Researcher: The target is a DUF6228 family protein from Comamonadaceae: MAMEPLITIRSTASNRVLQIGEPNGSFFPVELTGYSITANTQLWSEMDAPDLAFFFANLGEHRAPWKGAITWASLEGDLGLSVTCTALGSVTFQVKLRGLPGAPEEWSVQVGIETGLGELERLAIEAKGLVNANNAI

The starting nanobody, numbered sequentially along its chain, is: DVQLQASGGGSVQAGGSLRLSCVASQNNIRFRAMGWYRQVPGSQRERVALIARNRIHYAGSVEGRFTISRDNAKNSIYLQMNNLKPEDSAVYYCRARSRREYWGQGTQVTVSS

The two are predicted to dock like this:
């Protein structure tokens, strides 16, 4: 079945989209679509979801451009994010998805998704769903 | 140059138990994560269990029935599989991660009803 999207990183320049789904049991899904690429993987909910939520929360605190890349990678390397921002507030998500890293049938996809500084707060709000009320104190 | 040797597979009837072992050829490499995957022919290889940062995680389909453990001195992991079901039949692969990714060759588990 199709995943229930929680976080949507949509290109402002093309049809490229990265969707991260709500955790359902042990895993949460990640799907990249756009141009002629479709790729998906799953990440461990307990290991990666809180760290990913924190990553988006940190990104959402950026109200002005920054220098260098802000990076995150999942524990097993199936998803990597590297985020840069130009002086004019253009934000690029460099997304890397991998399957079976180190195995003979390993695959990987690396793409950029262009968006804007003004979208980061929304992404942070959406990412709160990765650590929903059933994990609250 | 590190090799992972997975063993302990076999045939059992439903409800039975098996214990898988995965031993690294070198015991002086510290792995950040070690785990088990399984694959039915024609399907994607799927996650079963993971040990990382001294925490243990299971796929929901095996939780409560499977137990992963690690022996740091021997640089090995094990998978105790209890109350086996026919849907647990698969080739089981161990995986370890340090600076590089390492996979074992797999060991067959067959559970008949």
């Amino acid at each position: 079945m199709a995943m229930e999207p929680l976080i949507t990183i949509r290109s402002t320049a093309s049809n490229r989209v990265l969707q991260i789904g709500e955790p359902n049991g042990s895993f949460f899904p990640v799907e990249l679509t756009g141009y002629s690429i479709t790729a998906n993987t799953q990440l461990w909910s307990e290991m990666d979801a809180p760290d990913l939520a924190f990553f988006f929360a940190n990104l959402g605190e950026h109200r002005a451009p920054w220098k260098g890349a802000i990076t995150w990678a999942s524990l097993e390397g199936d998803l990597g994010l590297s985020v840069t921002c130009t002086a004019l507030g253009s934000v690029t998500f460099q997304v890397k998805l991998r399957g079976l890293p180190g195995a003979p049938e390993e695959w990987s996809v690396q793409v950029g998704i262009e968006t804007g500084l003004g979208e980061l707060e929304r992404l942070a709000i959406e990412a709160k769903g990765l650590v929903n009320a059933n994990n609250a104190i | 140059d590190v090799q992972l040797q997975a063993s302990g597979g076999g045939s059992v009837q439903a409800g039975g138990s098996l214990r898988l072992s995965c031993v690294a050829s070198q015991n002086n490499i510290r792995f950040r994560a070690m785990g088990w995957y399984r694959q039915v022919p024609g399907s994607q290889r799927e996650r079963v269990a993971l040990i990382a940062r001294n925490r243990i995680h299971y796929a929901g389909s095996v939780e409560g029935r499977f137990t992963i453990s690690r022996d740091n001195a021997k640089n090995s992991i094990y998978l105790q599989m209890n109350n086996l079901k026919p849907e647990d039949s698969a080739v089981y692969y161990c995986r370890a991660r340090s600076r590089r990714e390492y996979w074992g060759q797999g060991t067959q588990v067959t559970v008949s009803s």

Modeller: Every structure and outcome here comes from prediction, and none is a laboratory measurement.

Researcher: In the binder, Ala59 of CDR2 rests on the target's Phe27, and Arg97 of CDR3 hydrogen-bonds to the target backbone at Leu75 and Glu76. How does A59I+R97Y alter recognition of the target?

Modeller: Predicted recognition worsens, and no reliable pose emerges. Isoleucine may crowd Phe27, or tyrosine may fail to replace arginine's hydrogen bonds; the pair doesn't tell us which.

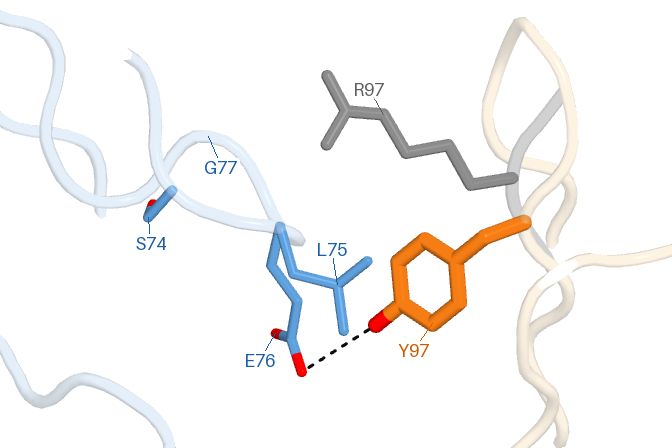
R97Y beside target Ser74, Leu75, Glu76 and Gly77, with the old side chain gray, the new one orange and target residues blue. Each close-up shows one of several predicted models, with close polar atoms joined by dashes; the discussion ignores those that don't recur across predictions.

Researcher: Arg53 in CDR2 forms a salt bridge with the target's Asp51. If we make R53V, do we lose affinity?

Modeller: Yes, predicted affinity falls sharply, and the binder's placement becomes uncertain. Valine is short and uncharged, so it may remove support that this starting design depends on.

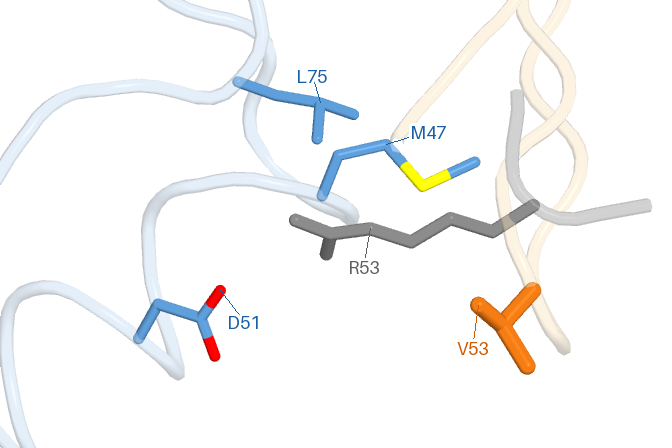
R53V with target Met47, Asp51 and Leu75.

Researcher: Leu50 in CDR2 lies against the target's Trp44, while Arg95 in CDR3 meets the target's Glu76 with a salt bridge and a backbone hydrogen bond. What's L50N+R95H likely to do to binding?

Modeller: Likely diminish it greatly, with no dependable pose predicted. Asparagine puts a polar group against an aromatic ring, and histidine is shorter than arginine and mostly neutral. Either could be responsible.

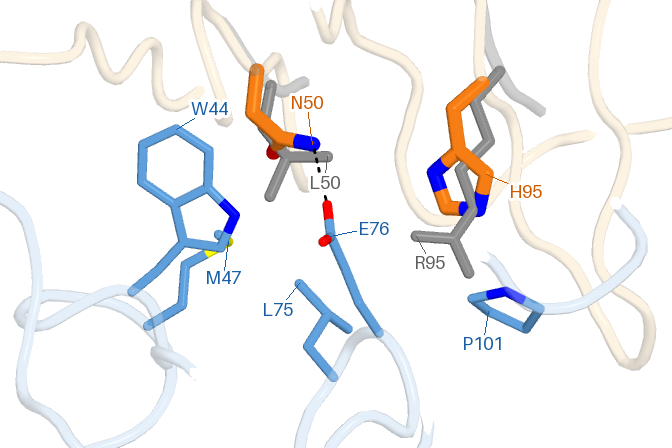
L50N+R95H with target Trp44, Met47, Leu75, Glu76 and Pro101.

Researcher: Back to Ala59, on the target's Phe27, and Arg97, on its Leu75 and Glu76. How does A59L+R97G alter recognition?

Modeller: It worsens greatly in the prediction, which cannot settle on a pose. Glycine removes the side chain at 97 and may loosen CDR3, while leucine adds bulk at 59. Again the effects can't be separated.

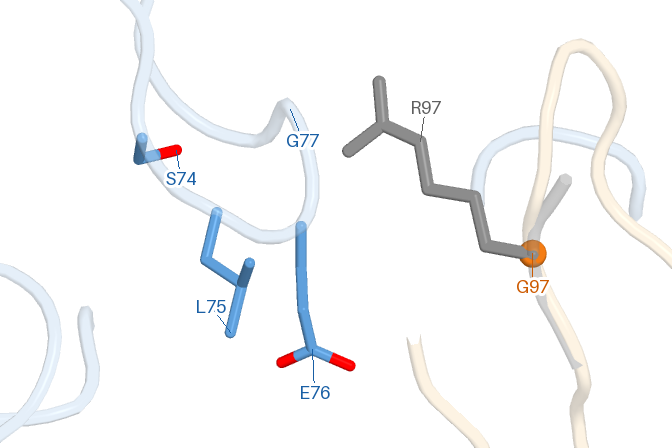
R97G laid onto the earlier design's pose, with target Ser74, Leu75, Glu76 and Gly77.

Researcher: Ile56 in CDR2 has no consistent contact with the target. If we make I56T, do we lose affinity?

Modeller: No, we are predicted to gain it, so this becomes the best design so far. Thr56 only grazes the target's Glu46, and the binder's Arg97 loses its hydrogen bond to the Glu76 backbone. The contacts don't explain the gain.

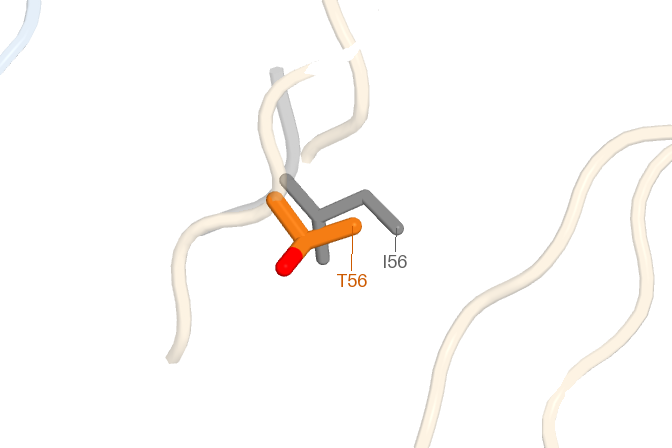
I56T, with no target residue near enough to be drawn.

Researcher: With Thr56 in place, Arg53 touches the target's Met47 and pairs with its Asp51. Tyr58, also in CDR2, hydrogen-bonds through its backbone to the target's Ser26. What's R53V+Y58M likely to do to binding?

Modeller: Likely diminish it, so we keep neither. Met58 preserves the backbone bond, but Val53 gives up the salt bridge and hardly reaches Met47, and the binder's Arg95 stops packing against Glu76. R53V is the natural suspect given its earlier result, though Y58M may contribute.

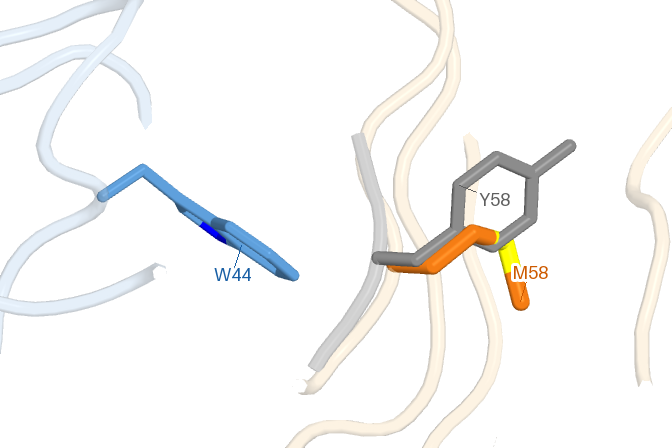
Y58M with target Trp44.

Researcher: His57 in CDR2 sits against the target's Trp44, Glu46 and Met47, and hydrogen-bonds to Glu46. How does H57M alter recognition?

Modeller: Predicted recognition improves, making this the best design so far. Met57 touches the same residues without the hydrogen bond. The binder's Leu50 now reaches Glu76 and its Arg55 reaches Met47, while Arg53 loses the Asp51 salt bridge, which is evidently dispensable here. A flexible, nonpolar chain may fit beside Trp44 and Met47 more easily than a rigid, polar ring.

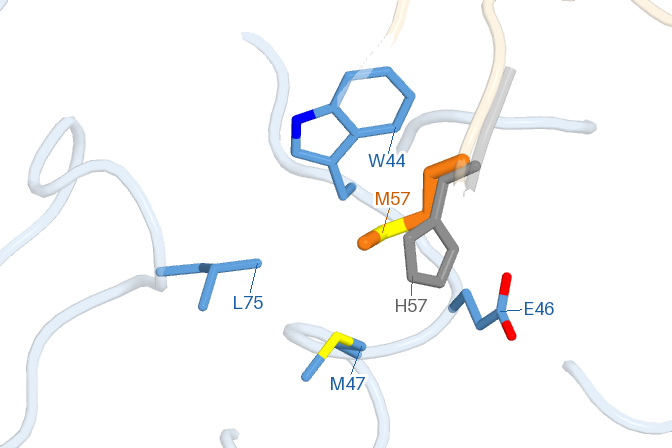
H57M with target Trp44, Glu46, Met47 and Leu75.

Researcher: Arg55 in CDR2 now has a salt bridge to the target's Glu46 as well as touching Met47. If we make R55K, do we lose affinity?

Modeller: No, predicted affinity is about the same, and Arg55 stays. Lysine keeps the Met47 contact but not the salt bridge, which suggests that this charge pair adds little.

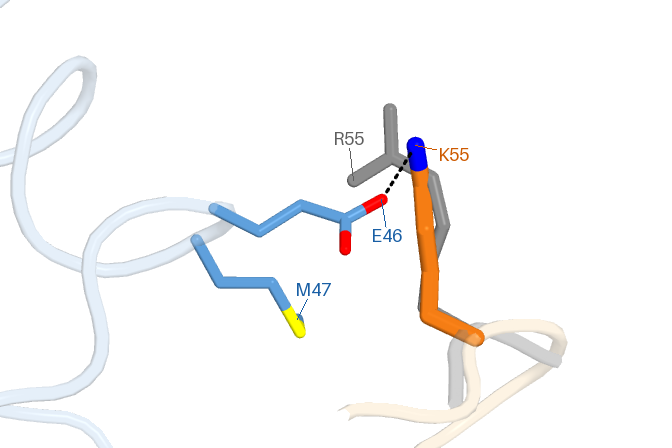
R55K with target Glu46 and Met47.

Researcher: Tyr58 still has its backbone bond to the target's Ser26. What's Y58F likely to do to binding?

Modeller: Likely next to nothing, so we keep tyrosine. Phenylalanine makes the same backbone bond, and the missing hydroxyl appears unimportant.

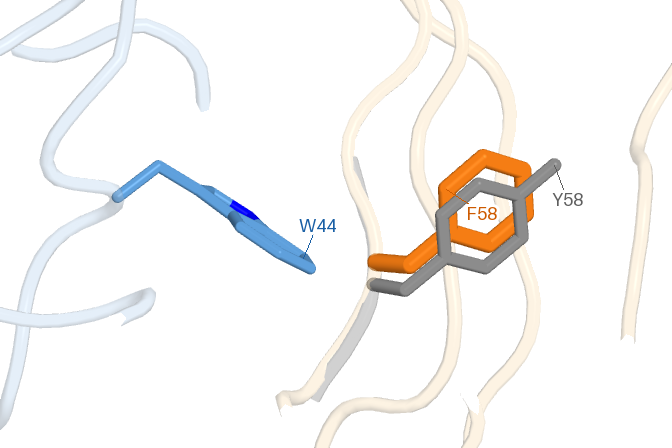
Y58F with target Trp44.

Researcher: Arg95 holds the target's Glu76 by both side chain and backbone, and leans on its Pro101. How does R95L alter recognition?

Modeller: Predicted recognition worsens greatly. Leu95 only brushes Glu76. The binder's Glu101 leaves the target's Pro101, and framework Trp103 loses both its Leu100 contact and its hydrogen bond to the Pro101 backbone. New packing of Trp103 on Pro101 and a restored Arg53 salt bridge don't compensate. Arginine's charge and reach probably anchor Glu76 and help position the neighbouring contacts.

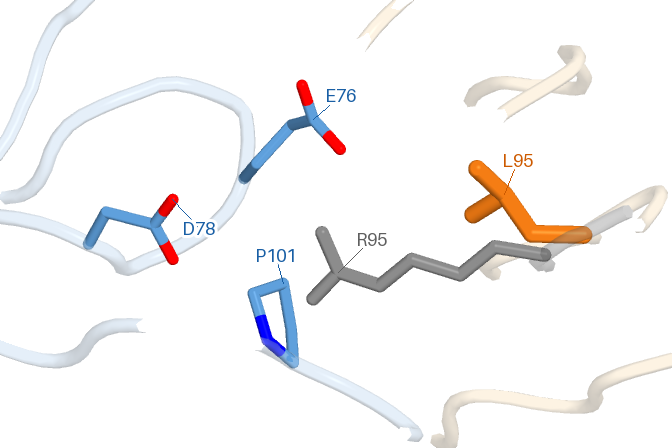
R95L with target Glu76, Asp78 and Pro101.

Researcher: Leu50 currently touches the target's Trp44, Leu75 and Glu76, and Ala52, also in CDR2, touches Leu75. If we make L50I+A52G, do we lose affinity?

Modeller: Yes, predicted affinity drops steeply, and no convincing pose remains. Glycine removes the methyl group facing Leu75 and makes the backbone more flexible, while isoleucine moves a branch closer to the backbone. This design alone can't assign the blame.

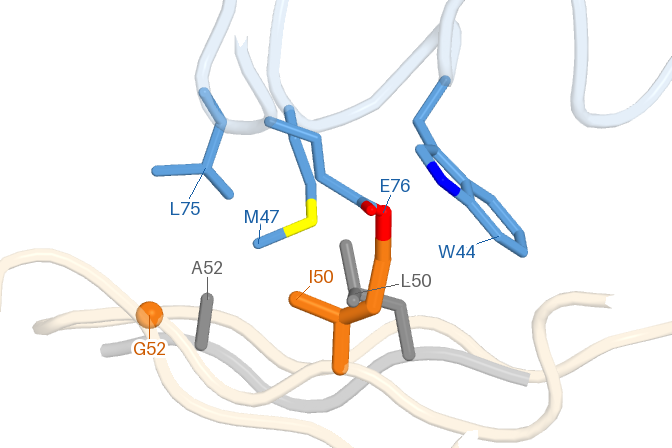
L50I+A52G with target Trp44, Met47, Leu75 and Glu76.

Researcher: Leu50 has those same contacts, and Met57 lies against the target's Trp44, Glu46 and Met47. What's L50I+M57A likely to do to binding?

Modeller: Likely enhance it, and both mutations enter the best design so far. Ile50 adds Met47 to leucine's contacts, while Ala57 touches only Trp44. The binder's Ala33 in CDR1 gains contact with Leu75, and Arg55 loses its salt bridge to Glu46. The smaller residue at 57 may let the hydrophobic surfaces settle together, though neither mutation can take the credit alone. Since isoleucine works here, A52G looks the likelier problem in the previous design.

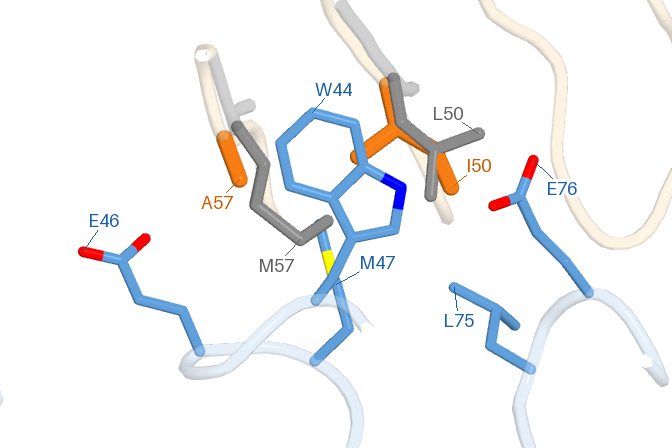
L50I+M57A with target Trp44, Glu46, Met47, Leu75 and Glu76.

Researcher: Ala57 now rests on the target's Trp44, and Arg95 still engages its Glu76 and Pro101. How does A57Y+R95E alter recognition?

Modeller: Predicted recognition is far worse, with no trustworthy pose. Glutamate at 95 would face the like-charged Glu76, and tyrosine at 57 may be too large. Either might be enough.

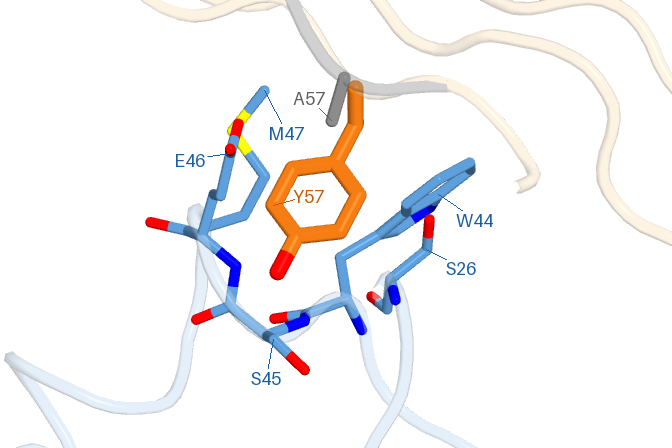
A57Y laid onto the earlier design's pose, with target Ser26, Trp44, Ser45, Glu46 and Met47.

Researcher: Ile50 is surrounded by the target's Trp44, Met47, Leu75 and Glu76. If we make I50F, do we lose affinity?

Modeller: Yes, predicted affinity falls. Phenylalanine touches the same residues, so lost contacts aren't the explanation. Its broad, rigid ring may fit this space less comfortably than an aliphatic chain.

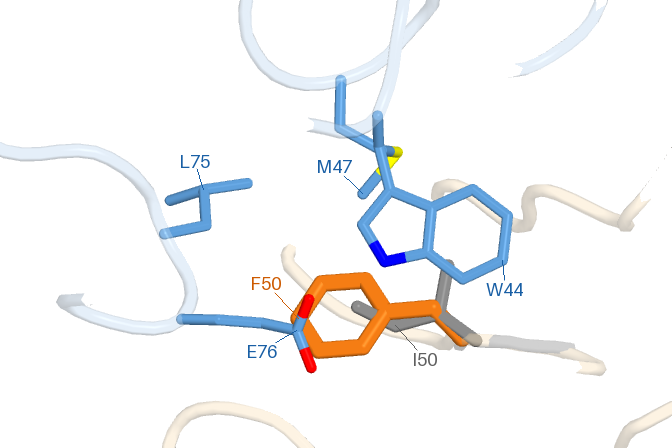
I50F with target Trp44, Met47, Leu75 and Glu76.

Researcher: Ala57's only partner is the target's Trp44. What's A57V likely to do to binding?

Modeller: Likely diminish it greatly. Yet Val57 adds contacts with Glu46 and Met47, the binder's Ala52 reaches Met47, and Arg53 regains Asp51, so the contacts don't account for the loss. Methionine was accommodated earlier, which argues against size alone. Valine's branching next to the backbone may be awkward, especially with isoleucine at 50.

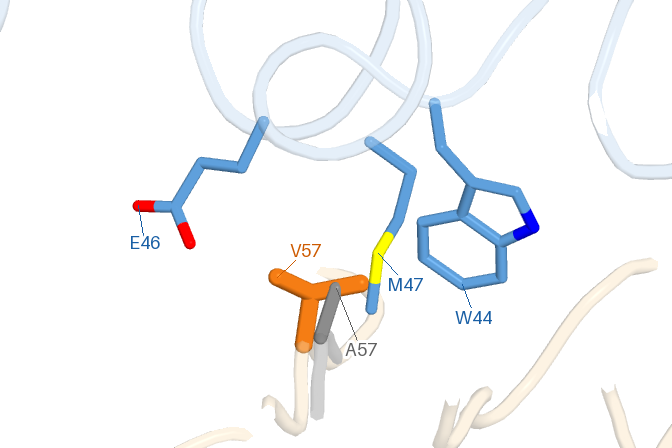
A57V with target Trp44, Glu46 and Met47.

Researcher: Starting again from Ala57 against the target's Trp44, how does A57W alter recognition?

Modeller: Predicted recognition worsens greatly, and the binder has no well-defined placement. Tryptophan is probably too bulky and rigid for this spot, in keeping with the design that carried tyrosine here.

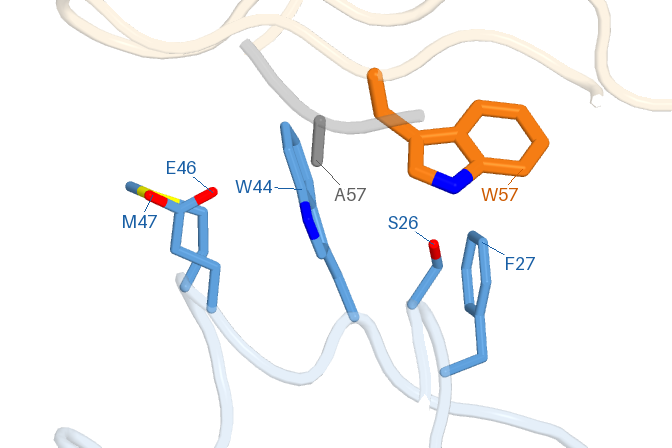
A57W with target Ser26, Phe27, Trp44, Glu46 and Met47.

Researcher: Tyr58 makes its backbone bond to the target's Ser26. Arg97 lies against the target's Glu76 and again bonds to its backbone, but is close to the target's like-charged Arg98. If we make Y58H+R97M, do we lose affinity?

Modeller: Yes, predicted affinity falls a long way. His58 only skims Ser26 and Phe27, and Met97 touches Glu76 without the hydrogen bond. The binder's Glu101 and Trp103 lose contacts with the target's Leu100 and Pro101, despite gains from binder Gln44 to Leu100 and from Arg55 to Glu46. The lost hydrogen bonds may outweigh any relief from repulsion, but the two mutations remain entangled.

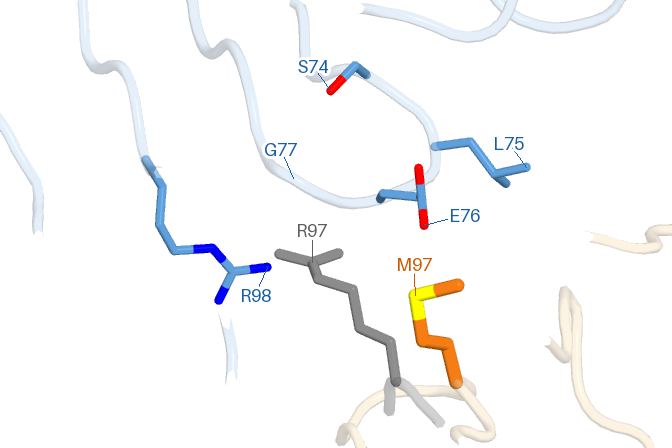
R97M with target Ser74, Leu75, Glu76, Gly77 and Arg98.

Researcher: Ile50 still touches the target's Trp44, Met47, Leu75 and Glu76. What's I50V likely to do to binding?

Modeller: Likely very little, so Ile50 stays. Valine keeps Trp44 and Met47 but loses Leu75 and Glu76, while the binder's Ala57 picks up Met47. The packing seems able to adjust to a slightly smaller aliphatic residue.

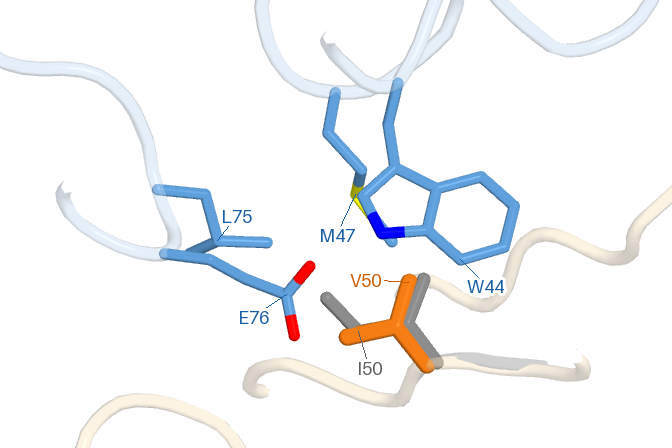
I50V with target Trp44, Met47, Leu75 and Glu76.

Researcher: Which design is best overall?

Modeller: The one carrying L50I+I56T+H57A relative to the start. It is predicted to bind far better than the starting nanobody, with a confidently modelled interface. Its sequence is: DVQLQASGGGSVQAGGSLRLSCVASQNNIRFRAMGWYRQVPGSQRERVAIIARNRTAYAGSVEGRFTISRDNAKNSIYLQMNNLKPEDSAVYYCRARSRREYWGQGTQVTVSS

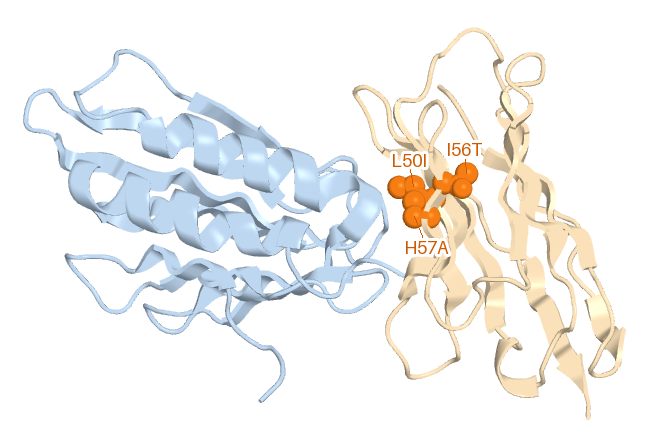
The final complex, with the target pale blue, the binder pale orange and the side chains that differ from the start as orange spheres.

Researcher: What does this target want from a binder?

Modeller: The predictions favor compact, nonpolar side chains against the target's Trp44, Met47 and Leu75. That means isoleucine or valine at binder position 50, with alanine at 57 and probably at 52. Threonine is preferred to isoleucine at 56, for reasons the contacts leave open.

They also favor positive charge and hydrogen-bond donors around the target's Glu76. The binder's Arg95 has the clearest support, and Arg97 looks worth keeping, although it was never changed alone. Framework Tyr37 and Arg47 also engage Glu76, with Arg47 reaching Asp78, Phe27 and Trp44, while Arg45 and Trp103 cover the target loop around Leu100. These framework roles rest on modelled contacts only.

At the target's Ser26 and Phe27, the binder uses backbone bonds from positions 58 and 60 and the small Ala59; tyrosine and phenylalanine serve about equally at 58. The salt bridges from Arg53 and Arg55 appear dispensable, though both designs with valine at 53 fared worse.

The predictions disfavor phenylalanine at 50, valine or a large aromatic at 57, and losing the arginine at 95. Fit seems to matter more than added contacts.